Tuning a nanobody loop against a TPM domain

A tryptophan on one helix of this target, a TPM domain-containing protein from Bacteroidota, lies beside a strand whose backbone is open to hydrogen bonding. Here a nanobody approaches that site, mainly through its CDR3 loop.

Target: MKASTFFTPEQQETIIRAIAEAEHATSGEIRVHIETSCKVNVLDEAAWLFRKVGMHKTADRNGVLIYLALKERNFAIIGDSGINAVVPPGFWDAIRDHMQQKFSEGLYADGLADGVRMAGEKLREHFPRSKDDVNELTDAISFDNNETGS

Starting nanobody: EVQLVESGGGLVQPGGSLRLSCAASGRTFRIYLMAWYRQAPGKGRELVAGIFSSGSTFYADSVKGRFTISRDNAKNTLYLQMNSLRPEDTAVYYCAATELAVAAFNPNSERLYDYWGQGTLVTVSS

A model of the two together, with the target as the first chain:
């Protein structure tokens, strides 16, 4: 089953709404990337994607990427140095553990949305959006196997 | 920008010890994780040990109990104390650093690291 059809339109909207609510309140960027399958090191692919889409280029270094490989039930969370400097010890582990619990219950959309909201809370607190801020990304969710263009 | 320079490599007999150093310069205050990697001839690069900015450490199974990673924040220097060296430890040792945080127990990902040293050769041979 492909990643783009694994989630119903309603589930995709739940994730998109969580991202939109978080980004509305902050200058930080949050992105969720969903692969059908990742047979290589998920952390390597997440780190590569983080840089490829320019998430390291925010002025405050406050990008967050959540990367999910559905078939392997494997995921990675990457946070940039700006947000990492202001979160408490264990913050990233808490998000990982919460998302893993939801995923083990089959609640992938809810788990992703919760992970976004947990990161978004710290982004809103430490990097509030100003009127001059622009969303630096045009798409908050991406899926694998899009080889159009280039 | 961050620059990393390794030193301390050399020729040593099996059972011997070496201490590698990695001097970090530039904007080092943003570094989240530093690590040692090594590459033996004809092999891929592999993780040896890492240390988080918090001071927490992790090690590859093959070096646990023999190697100790540490960091001197005042000198911006990463160390690898290598004891009980074996011929299979022969490799070029690289220092690596990243500003990215990851939610993983033992982050073994070369693509995580933006900054790499040029390497220092360790040869364990009688």
């Amino acid at each position: 089953m492909k990643a783009s059809t694994f989630f119903t339109p309603e589930q995709q909207e739940t994730i998109i709404r969580a991202i939109a609510e978080a980004e509305h309140a902050t200058s930080g960027e949050i992105r969720v990337h969903i692969e059908t399958s990742c047979k290589v090191n998920v952390l390597d692919e997440a780190a590569w994607l983080f840089r490829k889409v320019g998430m390291h280029k925010t002025a405050d270094r406050n990008g967050v990427l959540i990367y999910l490989a559905l078939k392997e039930r494997n995921f990675a969370i990457i946070g940039d140095s700006g947000i990492n400097a202001v979160v408490p010890p264990g913050f990233w582990d808490a998000i990982r553990d919460h998302m893993q619990q939801k995923f083990s219950e089959g609640l992938y959309a809810d788990g992703l949305a919760d992970g976004v909201r947990m990161a978004g809370e710290k982004l809103r607190e430490h990097f509030p959006r100003s009127k001059d801020d622009v969303n630096e990304l045009t798409d908050a969710i991406s899926f694998d196997n899009n080889e159009t263009g280039s | 920008e961050v620059q990393l320079v390794e030193s301390g490599g050399g020729l040593v007999q099996p059972g011997g010890s070496l201490r590698l150093s990695c001097a970090a310069s530039g904007r080092t205050f943003r570094i989240y994780l530093m690590a040692w990697y090594r590459q033996a001839p004809g092999k891929g690069r592999e993780l040896v040990a890492g240390i988080f900015s918090s001071g927490s450490t992790f090690y590859a199974d093959s070096v646990k109990g023999r190697f100790t990673i540490s960091r001197d924040n005042a000198k911006n220097t990463l160390y690898l104390q290598m004891n009980s060296l074996r011929p299979e430890d022969t490799a070029v040792y690289y220092c690596a650093a990243t500003e990215l945080a990851v939610a993983a127990f033992n982050p073994n990902s070369e693509r995580l690291y933006d900054y790499w040293g040029q390497g220092t050769l360790v040869t364990v041979s009688s």

All structures and effects below are model predictions, untested by experiment. Each trial alters the template, meaning the best design so far. Numbering runs sequentially along each chain and follows no antibody scheme.

We begin with S109F. The binder's Ser109, in CDR3, rests against target Leu43 and Asp44 and hydrogen bonds to the latter. With this swap, the nanobody is predicted to bind far less strongly. No reliable pose emerges, perhaps because the ring lacks room, and the template stands.

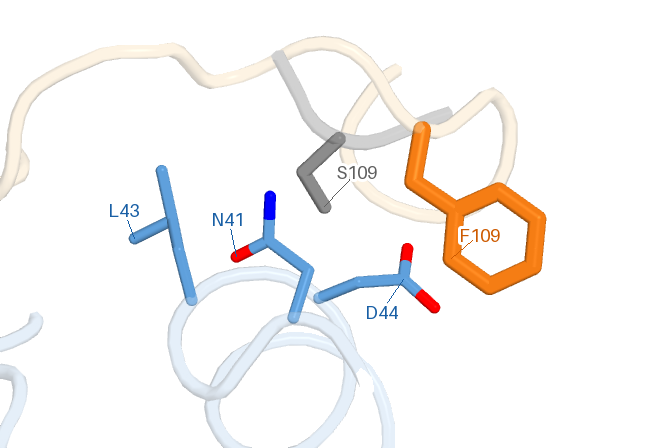
S109F near target Asn41, Leu43 and Asp44, with the old side chain gray, the new one orange and the target's residues blue. Throughout, dashed lines are the polar contacts of just the one model drawn; the text follows the consensus of the predictions, so the two can differ.

Next, S109A comes with E110P, replacing the same serine and a glutamate whose backbone bonds to target Asp44. After these swaps, the computed affinity is much higher. Ala109 still nestles against Leu43 and Asp44, and Pro110 leans on Asp44. The binder's Asn106 now reaches target Asn41, and its Arg111 gains a salt bridge to Asp44. Proline may stiffen the loop while removing a negative charge near an acidic patch, though the trial cannot divide the credit. Both swaps enter the template.

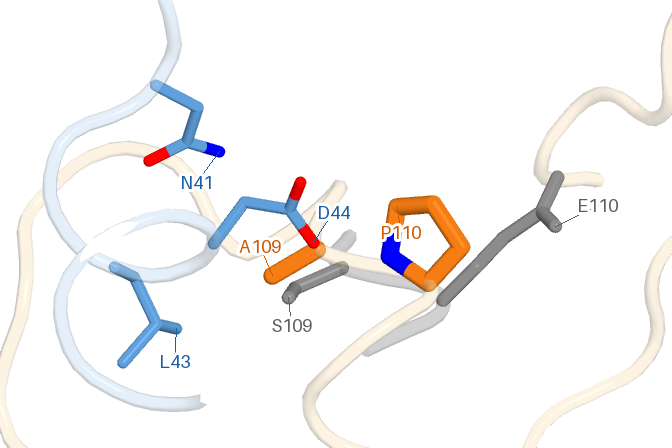
S109A and E110P beside target Asn41, Leu43 and Asp44.

T98D and V102W change a threonine that grazes target Arg51 and a valine lying against target Leu43. Once both are in the sequence, affinity is expected to be far lower. The complex has no dependable pose. Tryptophan may overfill the valine's space, but the aspartate could also contribute.

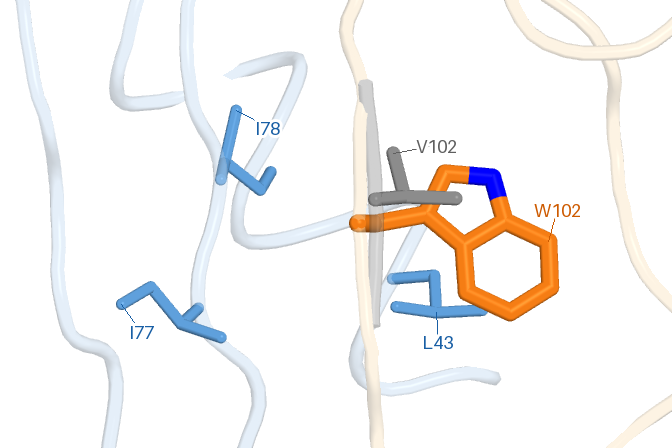
V102W among target Leu43, Ile77 and Ile78.

R30S is paired with A101P. Binder Arg30, in CDR1, touches target Ser81 and lies near the similarly charged Arg61. Binder Ala101 meets target Asn84 and Trp92 and shares a backbone hydrogen bond with Gly79. The modelled interface is plausibly much less stable, and its geometry is uncertain. Proline has no amide hydrogen and restricts the backbone, so it may spoil the pairing with the target strand.

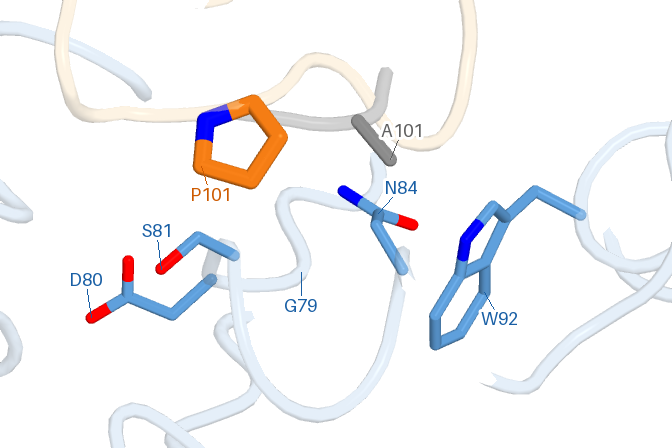
A101P near target Gly79, Asn84 and Trp92.

A109Y and R111N replace the alanine against target Leu43 and Asp44, and an arginine that lies on target Trp48 and forms salt bridges with Asp44 and Glu45. Edited this way, the binder is predicted to hold far less strongly. No convincing pose results. Crowding and lost charge pairing are both reasonable suspects.

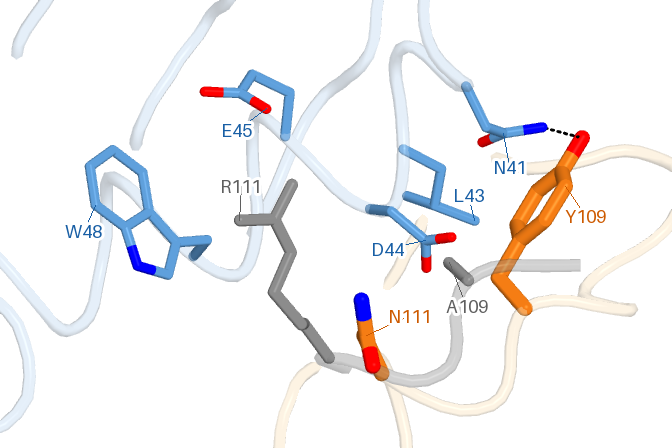
A109Y and R111N with target Leu43, Asp44, Glu45 and Trp48.

F105W enlarges a binder ring that touches target Phe75 and Arg96. After the swap, predicted affinity is about the same. Tryptophan keeps only the Arg96 contact, suggesting that either aromatic face can serve against that arginine. The template retains phenylalanine.

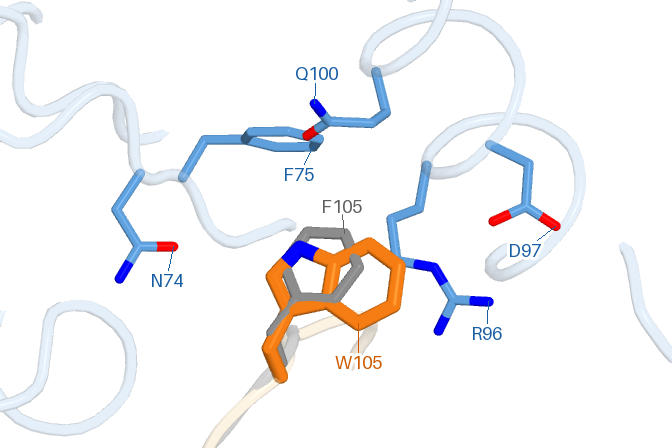
F105W beside target Phe75, Arg96 and Gln100.

L100R puts a charge where the binder's leucine meets target Phe50, Ile78 and Asp80. With arginine in place, affinity is expected to be essentially unchanged. It still touches Ile78 and Asp80, but leaves Phe50 and sits near the target's positive Arg51. Binder Glu99 also loses its salt bridge to target Arg61. Arginine's long stem may partly stand in for leucine, but the swap is not kept.

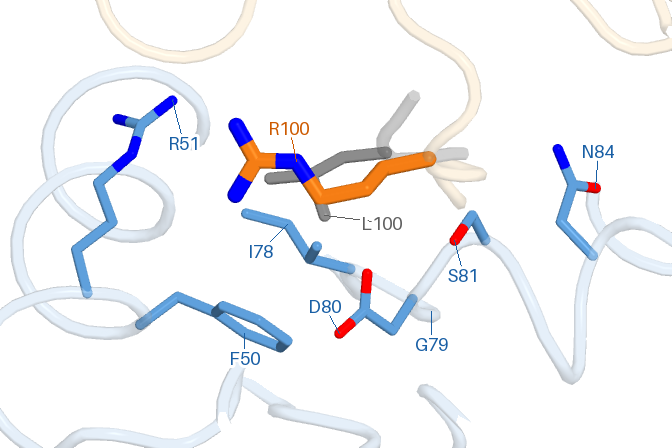
L100R among target Phe50, Arg51, Ile78 and Asp80.

A101Y arrives with L112K. The alanine pairs with target Gly79 beside Trp92, while the leucine touches target Ala47 and bonds through its backbone to Arg51. The computed interface is plausibly far less stable, with no trustworthy pose. Tyrosine's bulk could be responsible, as could lysine's charge near Arg51.

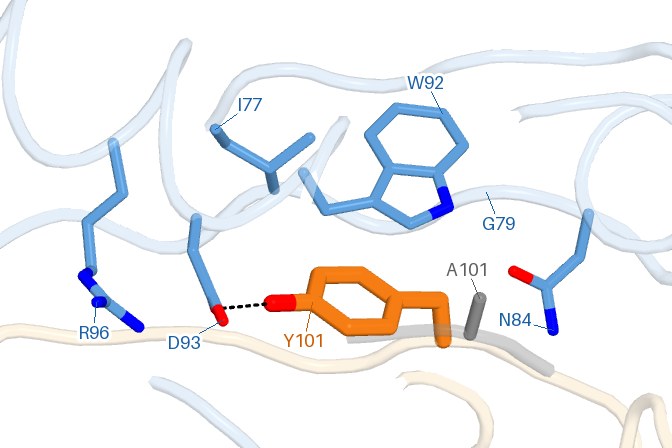
A101Y near target Gly79, Asn84, Trp92 and Arg96.

A103W and N108Y come next. Binder Ala103 pairs its backbone with target Ile77 and tucks against Trp92 and Arg96, while binder Asn108 makes a backbone bond to target Asn41. With these swaps, the nanobody is predicted to bind much less strongly. Both backbone bonds survive, but Trp103 lies on target Phe75 and Arg96, away from Trp92, and binder Phe105 loses Arg96. The large ring may displace its neighbour, though the tyrosine's share is unknown.

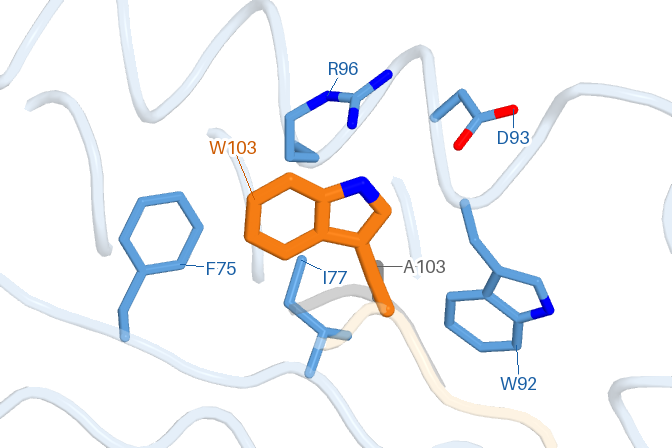
A103W with target Phe75, Ile77, Trp92 and Arg96.

A109R and R111H alter the alanine facing target Leu43 and Asp44, and the arginine bridging to Asp44 and Glu45. After this pair, modelled affinity is far lower, and the binder cannot be placed reliably. An arginine two positions earlier apparently cannot substitute for the original, and may itself be too big.

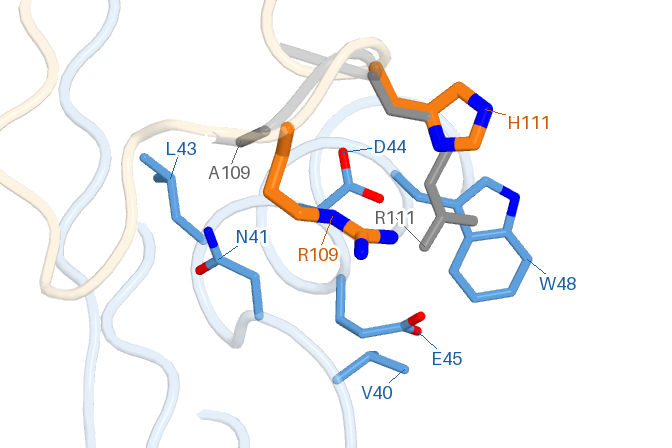
A109R and R111H, overlaid on the template's pose, near target Leu43, Asp44, Glu45 and Trp48.

A109K changes only that alanine against target Leu43 and Asp44. Once lysine is in the sequence, affinity is expected to be much lower. There is no credible pose, although the nearby acids might seem to welcome a positive charge. Every large residue tried here accompanies a steep drop, which points to limited space.

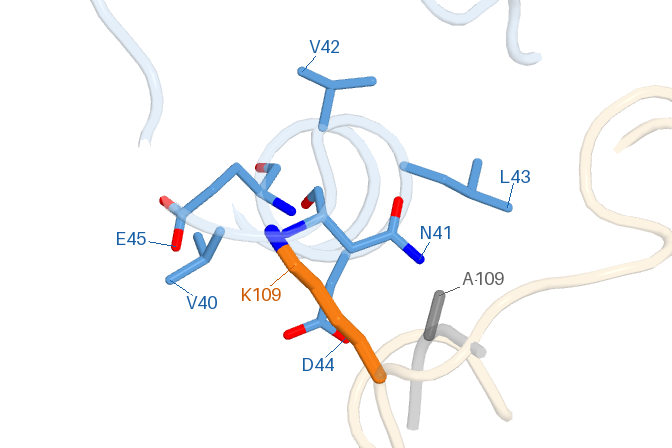
A109K, overlaid on the template's pose, beside target Leu43, Asp44 and Glu45.

A104R and L112F replace an alanine touching target Leu43 and Ala76, and the leucine on target Ala47. The predicted interface is plausibly less stable. Binder Arg104 turns to target Phe75 and Arg96 and hydrogen bonds with Asn74 and Gln100, while binder Phe112 touches both Ala47 and Leu43. The binder's Ala103 and Phe105 stop packing against Arg96, so the new bonds may not repay the rearrangement.

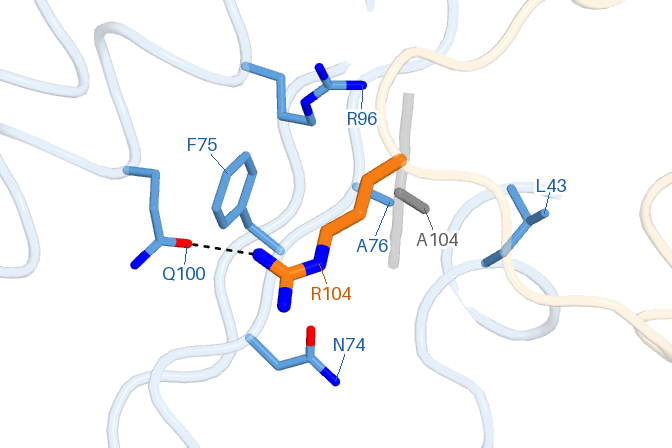
A104R among target Leu43, Asn74, Phe75, Arg96 and Gln100.

P110N exchanges the binder proline that leans on target Asp44. So edited, the nanobody is predicted to bind far less strongly. Asparagine makes a backbone bond to Asp44, as the starting glutamate did, but binder Arg111 loses its salt bridge there, and binder Asn106 its backbone bond to target Asn41. Since asparagine is also neutral, proline probably contributes by shaping the loop, beyond simply removing a charge.

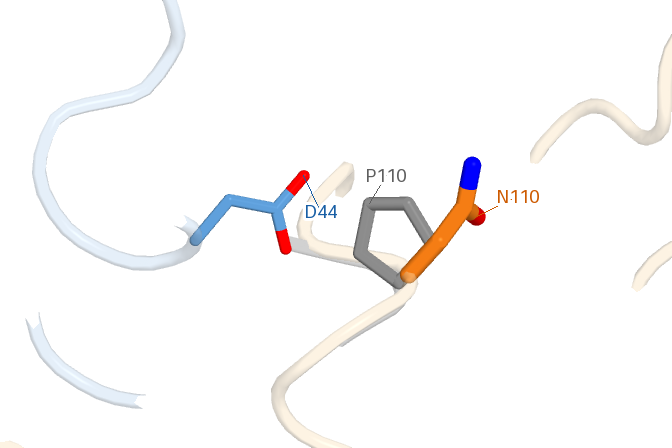
P110N next to target Asp44.

Y32G removes a CDR1 ring that rests on target Asn84. After this swap, computed affinity is about the same. Glycine makes no lasting contact, while binder Ser54 picks up a hydrogen bond to target Asp93. The ring seems dispensable, although it stays in the template.

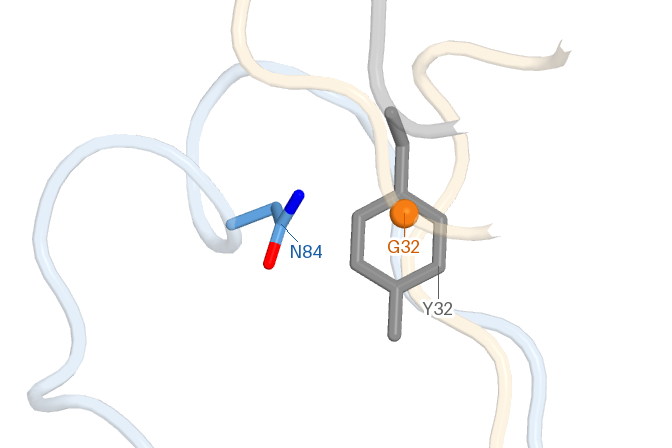
Y32G next to target Asn84.

N108Q lengthens the binder residue whose backbone bonds to target Asn41. With glutamine present, affinity is expected to be roughly unchanged. The bond persists, presumably because it does not rely on the side chain. The template keeps asparagine.

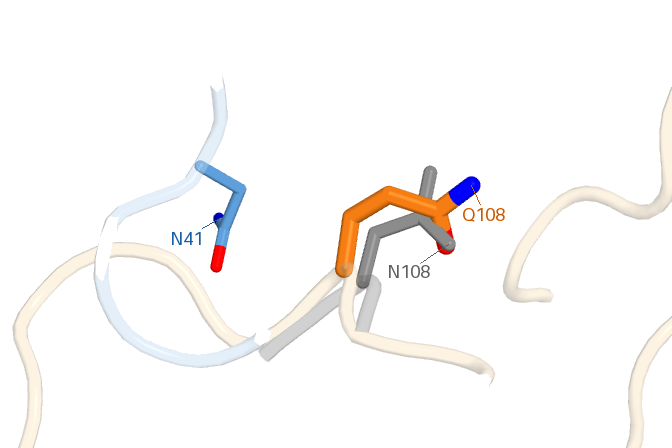
N108Q beside target Asn41.

A103F returns to the alanine tucked against target Ile77, Trp92 and Arg96. The modelled interface is plausibly less stable. Like tryptophan, phenylalanine preserves the backbone pairing but trades Trp92 for Phe75, and binder Phe105 again loses Arg96. Seen in isolation, this supports the idea that a ring here competes with its neighbour.

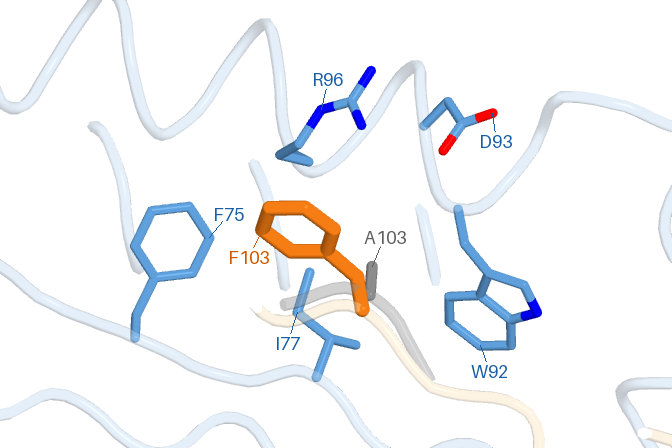
A103F with target Phe75, Ile77, Trp92 and Arg96.

A101Y is now tried alone, at the alanine contacting target Gly79, Asn84 and Trp92. With this swap, the binder is predicted to hold much less strongly. Yet tyrosine keeps those contacts and adds a hydrogen bond to target Asp93, so the contacts do not explain the loss. This swap could account for the earlier drop without help from L112K.

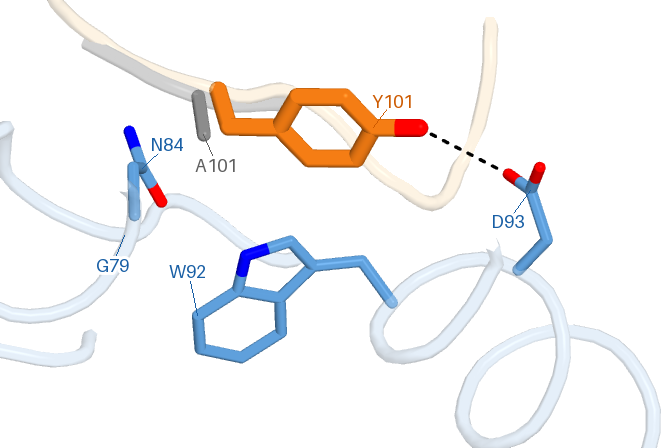
A101Y among target Gly79, Asn84, Trp92 and Asp93.

P107L replaces a binder proline that only brushes target Asn41 and Leu43. After the swap, predicted affinity is higher. Leucine touches them just as lightly, and binder Arg30 slips off target Ser81, so the contacts offer no clear reason. A freer backbone might let the loop settle. The swap joins the template.

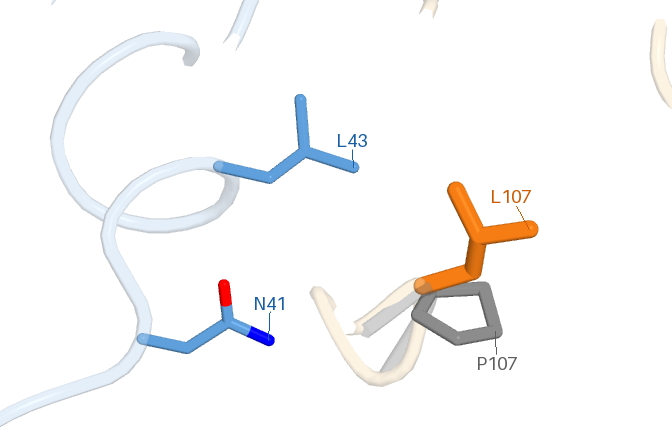
P107L near target Asn41 and Leu43.

The best design of the series carries P107L, S109A and E110P. It ranks far above the start in the predictions, with a confidently modelled interface.

Final nanobody: EVQLVESGGGLVQPGGSLRLSCAASGRTFRIYLMAWYRQAPGKGRELVAGIFSSGSTFYADSVKGRFTISRDNAKNTLYLQMNSLRPEDTAVYYCAATELAVAAFNLNAPRLYDYWGQGTLVTVSS

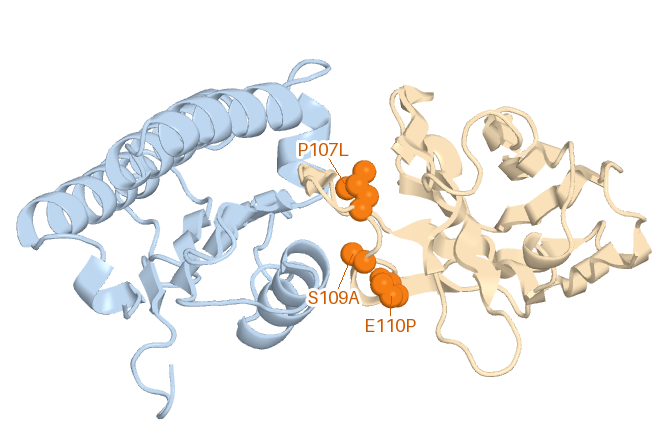
The whole final complex, with the target pale blue, the binder pale orange and the side chains that differ from the start as orange spheres.

The predictions favor a CDR3 that pairs its backbone with the target strand at Ile77 and Gly79, with alanines at binder positions 101 and 103 beside target Trp92. Nonpolar binder residues surround them: Leu100 on target Phe50 and Ile78, Val102 and Ala104 on Leu43, and an aromatic at 105 on Arg96. Against the target helix bearing Asp44, they favor a tiny side chain at binder position 109 and proline at 110, with leucine preferred to proline at 107. The binder's Arg111 pairs with target Asp44 and Glu45, while its Glu99 and Asp114 meet target Arg61 and Arg51, respectively.

Binder positions 32, 100, 105 and 108 show some tolerance for change. The predictions argue against bulk at 101, 103 or 109 and against giving up Pro110, even when the replacement offers an extra hydrogen bond.